A tryptophan sits among the strands of this site on the Ecp2 effector protein domain-containing protein, offering an antibody a broad aromatic surface. The site also includes leucines, arginines and acidic residues.

Target sequence: MKLSTPFVAALPLCSAWHLQLYRDAQYKNVIEDRSGTLGQPCKNLASKNVASSMHWDAGALNCEIVLYNDDDCKEQGGILGRSRGDWNLPQFSSGAQDKTNSYKINC

Starting antibody Fv: VH: EVQLVQSGAEVKKPGSSVKVSCKASGGSLGDNGISWVRQAPGQGLEWMGGIISPLAGPNYAQKFQGRVTITADESTSTAYMELSSLRSEDTAVYYCARAISLGDDDVSWGQGTLVTVSS VL: NFMLTQPHSVSESPGKTVTISCTRSSGNIRRNYVYWYQQRPGSAPTTVIYRGSERSSGVPDRFSGSIDSSSNSASLTISGLKTEDEADYYCQSSDSFTGAVVFGGGTKLTVL

Predicted starting complex, target first:
């Protein structure tokens, strides 16, 4: 006999943020797929300079995604994009495609 | 603290083009996005297009697709809106606005540029 | 795309409270922030509320913004109305997939 605690079932579910970065346009060949309920300090991508499409779900807190050209979220190379709302780009613009190296998430 | 200063009023003939500039001072142009919004006499605000981020590139309202070109020059912190094939219905005040819909900063508006299209 | 619907006009007496609604026709209003702008005749718009509920610098605390998910709407509430609050008020949001920016049709506030 399995007893599930009503405490867990009674709590409202909080929508987590969800970042998916893809190497190819049209959401193909995922290179980053992460979720969370708290902010993400600056993270360097393992697959740098290849991102070409993205899904961003800002979650219930409308967390902000910020994407950077440089490593370590350095602003010298430019901020490629930011959003506190949901943001889905099936193809990055030609001038910014293959330039993403780091990101952070602010909640 | 960021101020947007637009180029002066213009009088144009039908069929011609107009290019309005919007210079940011006290901050940068490129990482907060620029939108262009117009307002015909007695009418509401109408979004024409913008450069919201480098990733998305220029985006144009369908009504203006093919007639509007929006560019930015980061070295001078200046954005431009060019509207071609002008008609009398294009008589309006044209505004630039920084950071519309990005959610990070307060939105700044330029002072507006009156464009009059008449024969 | 979607539409943002505002009442064409509202009026109220000085010292009273008025609420201006802004209803999003499709998509969840909570997923893209609503902004509110004030425009006096002959002037450029100025920001009153950004990010759904944050007052712009210099805006009195009698101005407030709120979101109602059940009606898919935003509201601008102005308490303690003053005659200088007479203006046109616009709400604005965006489409997360197309990047399109959408303004409401505007509401003329009269303080009588």
């Amino acid at each position: 006999m399995k007893l599930s605690t009503p405490f867990v079932a009674a709590l409202p579910l909080c929508s987590a943020w969800h970042l998916q970065l893809y190497r190819d346009a049209q959401y193909k060949n995922v290179i980053e797929d992460r979720s969370g309920t708290l902010g993400q300090p600056c993270k360097n991508l393992a697959s740098k300079n290849v991102a070409s499409s993205m899904h961003w779900d800002a979650g219930a807190l409308n967390c902000e995604i910020v994407l950077y050209n440089d490593d370590d979220c350095k602003e010298q190379g430019g901020i490629l994009g930011r959003s506190r709302g949901d943001w889905n780009l099936p193809q990055f613009s030609s001038g910014a495609q293959d330039k993403t190296n780091s990101y952070k998430i602010n909640c | 603290e960021v101020q947007l200063v637009q180029s002066g009023a213009e009088v144009k003939k039908p069929g011609s083009s107009v290019k309005v500039s919007c210079k940011a001072s006290g901050g940068s142009l490129g990482d907060n996005g620029i939108s262009w919004v117009r307002q015909a006499p007695g009418q509401g605000l109408e979004w024409m297009g913008g450069i919201i981020s480098p990733l998305a590139g220029p985006n144009y309202a369908q009504k203006f697709q093919g007639r509007v070109t929006i560019t930015a020059d980061e070295s001078t912190s200046t954005a431009y809106m060019e509207l071609s094939s002008l008609r009398s219905e294009d008589t309006a005040v044209y505004y630039c606005a920084r950071a519309i819909s990005l959610g990070d900063d307060d939105v700044s508006w330029g002072q507006g540029t009156l464009v009059t299209v008449s024969s | 795309n979607f539409m943002l619907t505002q009442p064409h006009s509202v009026s109220e007496s000085p010292g009273k409270t008025v609420t201006i609604s802004c209803t999003r026709s499709s998509g969840n209003i909570r997923r893209n922030y609503v902004y509110w702008y004030q425009q006096r005749p002959g002037s450029a718009p100025t920001t009153v509320i950004y990010r759904g509920s944050e007052r712009s610098s210099g805006v009195p605390d009698r101005f407030s913004g709120s979101i109602d998910s059940s009606s898919n709407s935003a509201s601008l509430t102005i308490s303690g109305l003053k005659t200088e609050d007479e203006a046109d008020y616009y709400c604005q949001s965006s489409d997360s997939f197309t990047g399109a920016v959408v303004f409401g049709g505007g509401t003329k506030l009269t303080v009588l």

Numbering runs sequentially along each chain. All structures and binding outcomes here are computational estimates, and none has been measured. Each round changes the current lead, the best design so far.

What happens if the starting design takes heavy-chain L55E and A56P with light-chain R31K? Computed binding goes down sharply. Originally, Leu55 in CDR-H2 nestles against target Leu67, Leu80, Trp87 and Phe92, Ala56 grazes the surface, and Arg31 in CDR-L1 forms salt bridges with target Asp57 and Asp86. The variant has no reliable pose, so a charge among hydrophobic residues is only one possible cause.

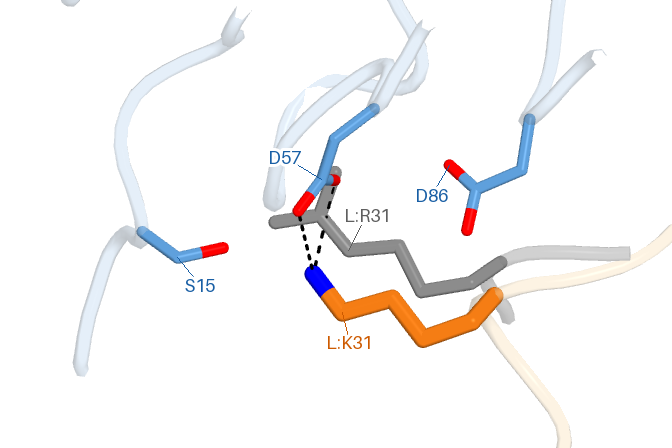
Light-chain R31K is overlaid on the new pose, with the old side chain gray, the new one orange, and target Ser15, Asp57 and Asp86 blue. In every panel, a dashed line is a polar contact in that particular model; the discussion ignores those that don't recur across predictions.

How about hydrophobic replacements, heavy-chain L55F and light-chain R31L? Again computed binding falls steeply, and the antibody cannot be placed with confidence. Phenylalanine is bulkier than the original leucine, and Leu31 cannot form arginine's salt bridges. Either could be responsible.

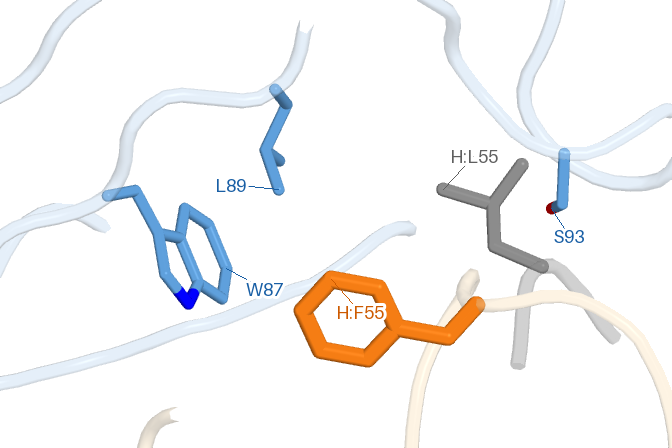
Heavy-chain L55F is overlaid on the new pose beside target Trp87, Leu89 and Ser93.

What comes of heavy-chain L55W with light-chain R51A and F97Q? The result is a large drop in computed binding. Losing Arg51 in CDR-L2 should ease repulsion from target Arg84, but CDR-L3 also gives up the ring resting on target Asn88, and tryptophan may crowd the hydrophobic patch. No dependable pose settles the matter.

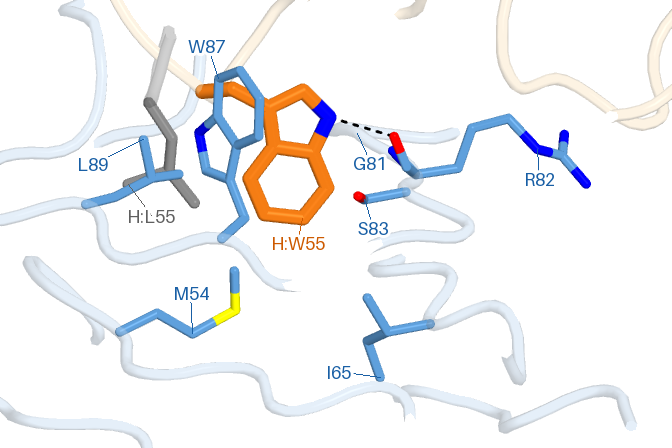
Heavy-chain L55W is overlaid on the new pose near target Met54, Ile65, Trp87 and Leu89.

And if the substitutions are heavy-chain P54L and G57L with light-chain Y33Q? Computed binding goes far down, leaving the pose uncertain. In the current lead, Pro54 lies against target Leu80, Gly57 brushes target Ser93, and Tyr33 contacts target Asn62 and Arg84. Replacing both proline and glycine may reshape CDR-H2.

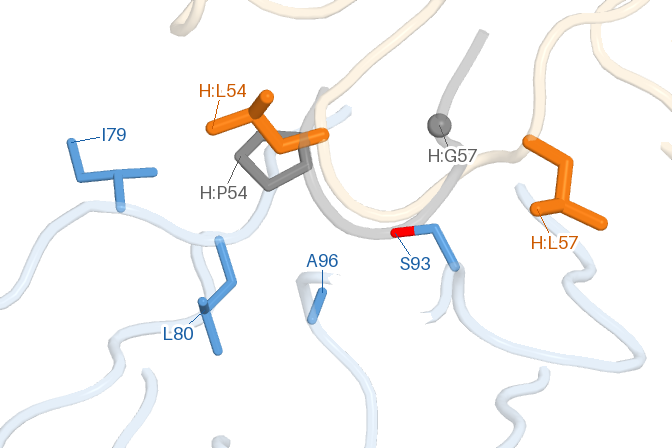
Heavy-chain P54L and G57L appear with target Ile79, Leu80, Ser93 and Ala96.

How do larger rings fare, heavy-chain P54Y and light-chain Y33W? Computed binding goes down. Tyr54 keeps proline's contacts, reaches target Gly95 and Ala96, and hydrogen-bonds to target Lys99, while Trp33 retains tyrosine's partners. These contacts do not explain the decline.

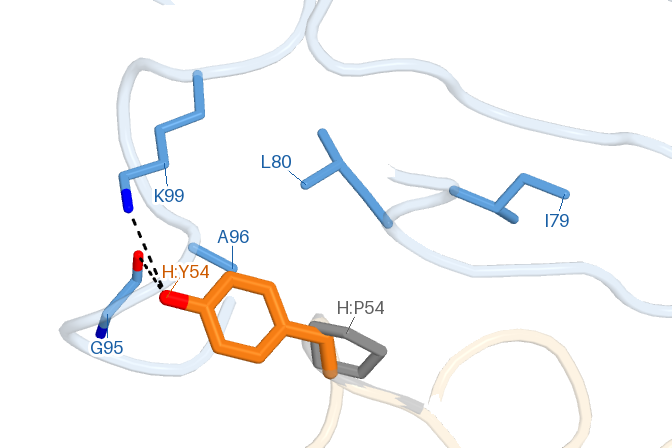
Heavy-chain P54Y is shown with target Leu80, Gly95, Ala96 and Lys99.

What if adjacent residues change together, as heavy-chain S53L, P54I and L55Y? A steep loss of computed binding follows, with no trustworthy pose. Ser53 originally skims target Leu80, Gly81 and Trp87, and the backbones of Pro54 and Leu55 hydrogen-bond to the target. The added bulk may prevent so close an approach.

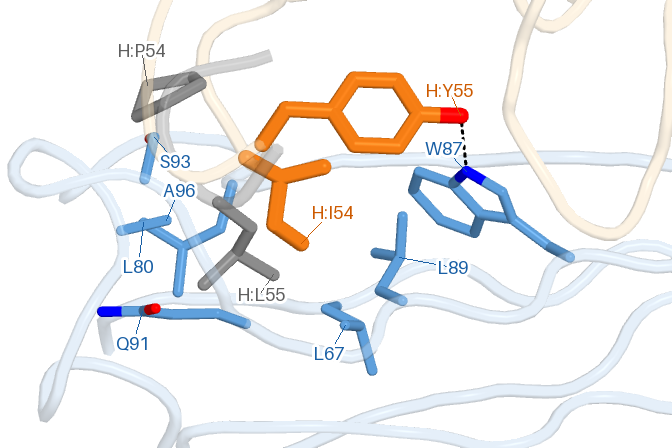
Heavy-chain L55Y and P54I are overlaid on the new pose near target Leu67, Leu80, Trp87 and Ser93.

What does light-chain G99N do in CDR-L3? Computed binding goes up, and this becomes the current lead. Glycine has no lasting contact, whereas asparagine hydrogen-bonds to target Trp87 and the backbone of target Asn88. Its short amide apparently reaches polar groups that glycine cannot.

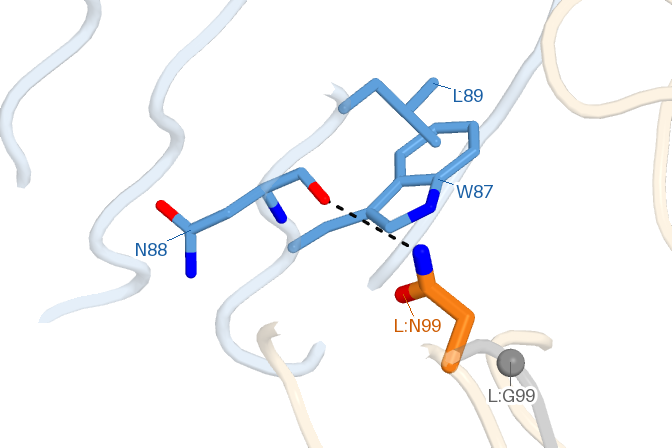
Light-chain G99N appears beside target Trp87, Asn88 and Leu89.

Where do heavy-chain A56V and light-chain N32L and R51Y take that design? They send computed binding sharply down, and no pose is convincing. Beforehand, Ala56 lightly touches target Trp87, Leu89 and Ser93, Asn32 hydrogen-bonds to the backbone of target Asp86, and Arg51 lies near target Arg84. Leucine's side chain cannot make that bond, though the substitutions' effects cannot be separated.

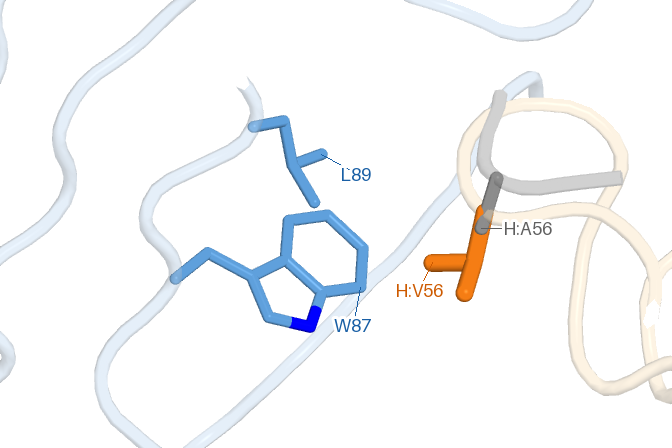
Heavy-chain A56V is drawn with target Trp87 and Leu89.

Does lengthening an acid in CDR-H3, heavy-chain D104E, matter? Computed binding holds about level, so the current lead stays. Aspartate forms a salt bridge with target Arg84; glutamate instead hydrogen-bonds to the backbones of target Ser83 and Arg84 and contacts target Arg82. Both remain near the negative charge of target Glu64, and the trade looks roughly even.

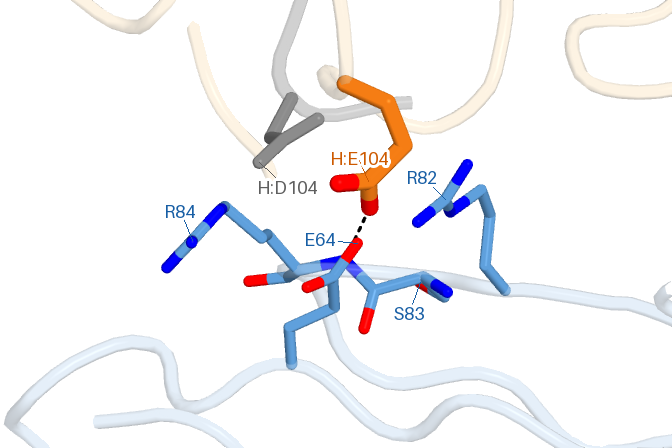
Heavy-chain D104E is shown among target Glu64, Arg82, Ser83 and Arg84.

What follows from heavy-chain L102N with light-chain Y33V? Computed binding rises, and both are carried forward. In CDR-H3, Asn102 keeps the backbone hydrogen bond with target Arg84 but exchanges contact with target Ser83 and Trp87 for Gly85. Val33 still touches target Arg84 while leaving Asn62. Light-chain Ser96 gains a hydrogen bond to target Asp86, although other light-chain hydrogen bonds disappear. The loops may settle better, but neither substitution can be credited alone.

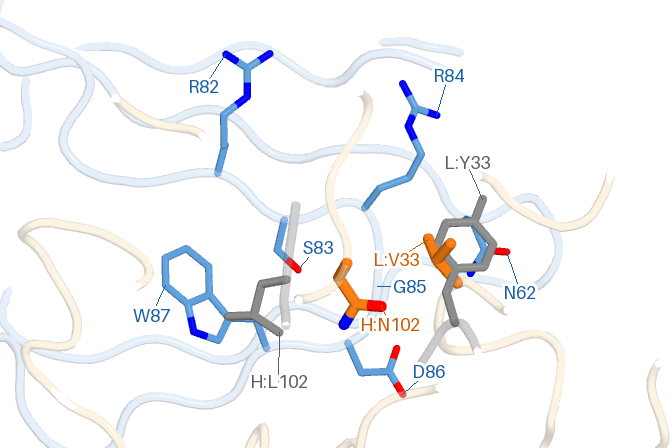
Heavy-chain L102N and light-chain Y33V appear with target Asn62 and Arg82 through Trp87.

How does heavy-chain D104E behave now, paired with light-chain S56P? Computed binding declines. Glu104 keeps the salt bridge to target Arg84 and stays near target Glu64, though no longer pressed against it. Neither serine nor proline at light-chain position 56 makes steady contact, so the cause is unclear; proline might distort CDR-L2.

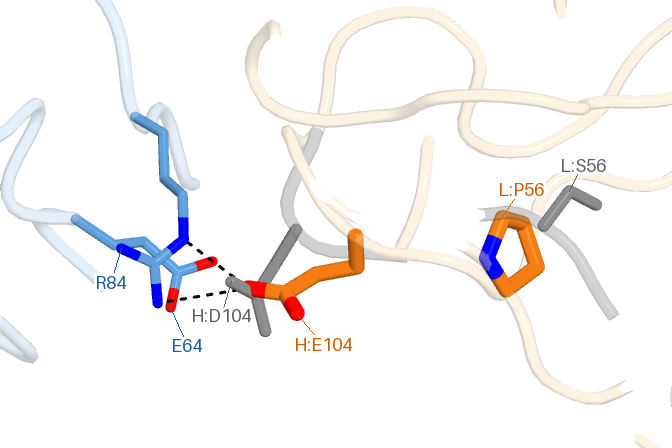
Heavy-chain D104E and light-chain S56P are shown with target Glu64 and Arg84.

What about heavy-chain L29F and D31G with light-chain S94F? Up goes computed binding, and all three join the current lead. In CDR-H1, Asp31 touches target Ile79 and forms a salt bridge with target Arg82, whereas Gly31 bonds to that arginine backbone to backbone, perhaps helped by glycine's flexibility. Phe29 has no persistent target contact, and Phe94 only grazes target Asp86. Heavy-chain Ile52 also comes to rest on target Trp87. The gain belongs to the group.

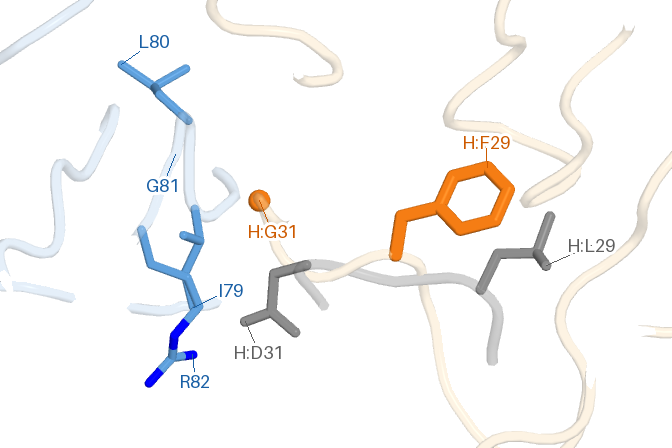
Heavy-chain D31G and L29F are drawn with target Ile79, Leu80, Gly81 and Arg82.

What does light-chain F97N do by itself? It lowers computed binding. Phenylalanine lies against target Asn88, asparagine scarcely reaches it, and neighbouring light-chain Ser96 loses a hydrogen bond to the same residue. The broad ring probably helps seat CDR-L3, even against a polar partner.

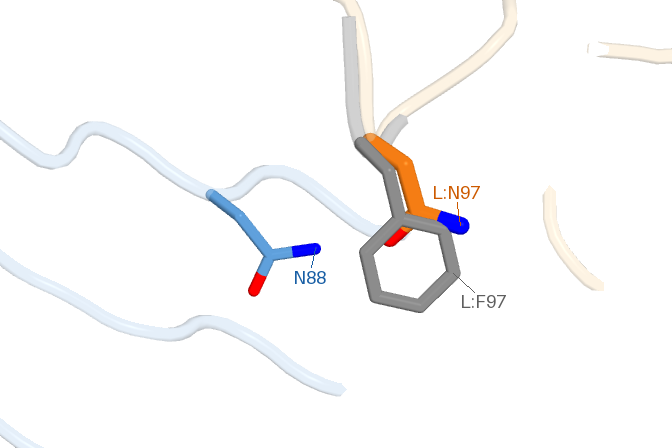
Light-chain F97N appears next to target Asn88.

How does heavy-chain D104E alone fare in this background? Computed binding is essentially unchanged, and aspartate stays. Either acid contacts target Arg84, forms a salt bridge with it and sits near target Glu64, suggesting that length matters little here.

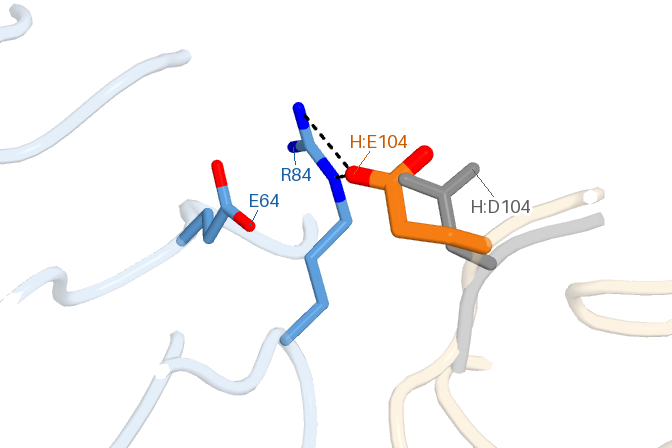
Heavy-chain D104E is drawn with target Glu64 and Arg84.

What happens when light-chain G52N adds an amide to CDR-L2? Computed binding goes down. Glycine makes no steady contact, and asparagine merely brushes target Asn62. Meanwhile, the salt bridges to target Asp57 and Asp86, held by light-chain Arg30 in the current lead, pass to light-chain Arg31, and heavy-chain Pro54 leaves target Gly95. The cost may come indirectly from this rearrangement.

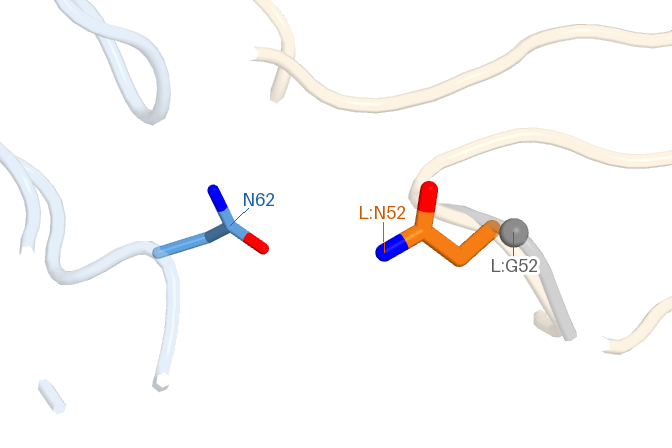
Light-chain G52N is overlaid on the new pose near target Asn62.

What results from heavy-chain G57M with light-chain N32D and F97V? Computed binding drops a long way. Met57 makes fuller contact with target Ser93, but Asp32 loses asparagine's contact with target Asn62 and its bond to the backbone of target Arg84. Val97 hardly reaches target Asn88, and light-chain Arg30 loses its salt bridge to target Asp57. Together, the light-chain losses plausibly outweigh the added packing.

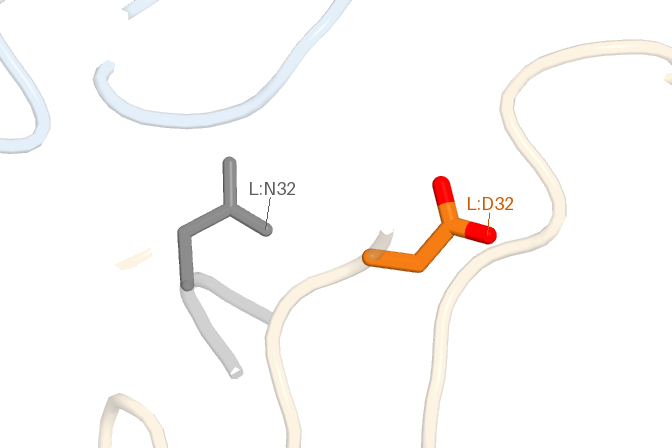
Light-chain N32D is overlaid on the new pose, with no target residue near enough to draw.

And what of exchanging one positive side chain for another, light-chain R30K? The fall in computed binding is large. Arginine pairs with target Asp57 and Asp86, whereas lysine only skims target Asn62. Light-chain Arg31 takes over the acids, and light-chain Asn32 shifts from target Asn62 and Arg84 to the backbone of target Asp86. Arginine's broad guanidinium group likely spans the acids in a way lysine's amine cannot.

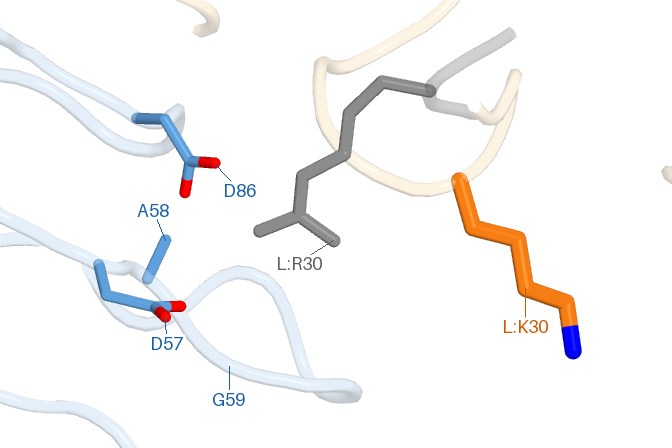
Light-chain R30K is shown with target Asp57, Ala58, Gly59 and Asp86.

The best design overall carries heavy-chain L29F, D31G and L102N with light-chain Y33V, S94F and G99N. Its computed binding is far above the start, and its interface is predicted with confidence.

Final sequence: VH: EVQLVQSGAEVKKPGSSVKVSCKASGGSFGGNGISWVRQAPGQGLEWMGGIISPLAGPNYAQKFQGRVTITADESTSTAYMELSSLRSEDTAVYYCARAISNGDDDVSWGQGTLVTVSS VL: NFMLTQPHSVSESPGKTVTISCTRSSGNIRRNVVYWYQQRPGSAPTTVIYRGSERSSGVPDRFSGSIDSSSNSASLTISGLKTEDEADYYCQSFDSFTNAVVFGGGTKLTVL

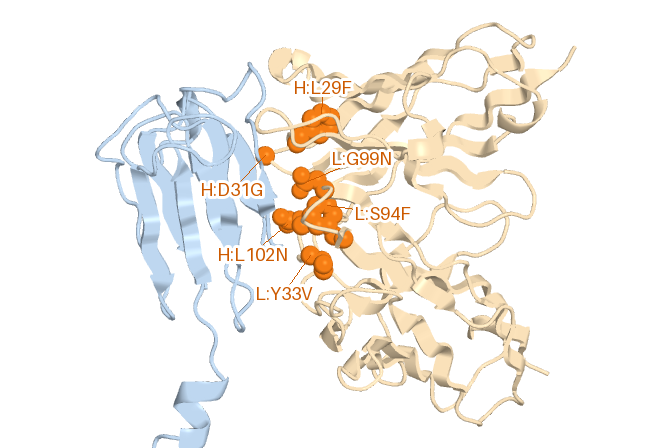
The whole final complex shows the target in pale blue, the binder in pale orange, and side chains that differ from the start as orange spheres.

So what does this target want? The predictions favor heavy-chain Pro54 and Leu55 at the hydrophobic patch around target Leu80 and Trp87, with their backbones hydrogen-bonded to the target. Every bulkier or charged replacement there comes with lower computed binding, though always alongside other substitutions.

On the polar side, they favor light-chain Arg30 facing target Asp57 and Asp86, with the ring of light-chain Phe97 and the amide of light-chain Asn99 at target Asn88. Either acid serves at heavy-chain position 104, beside target Arg84. Heavy-chain Gly31 and Asn102 and light-chain Asn32 bond to the target backbone between Arg82 and Gly85, but their support, like that for light-chain Val33, comes only from combined substitutions. The predictions argue against crowding CDR-H2 and, in the light chain, against lysine at position 30, asparagine at 52 or a small side chain at 97.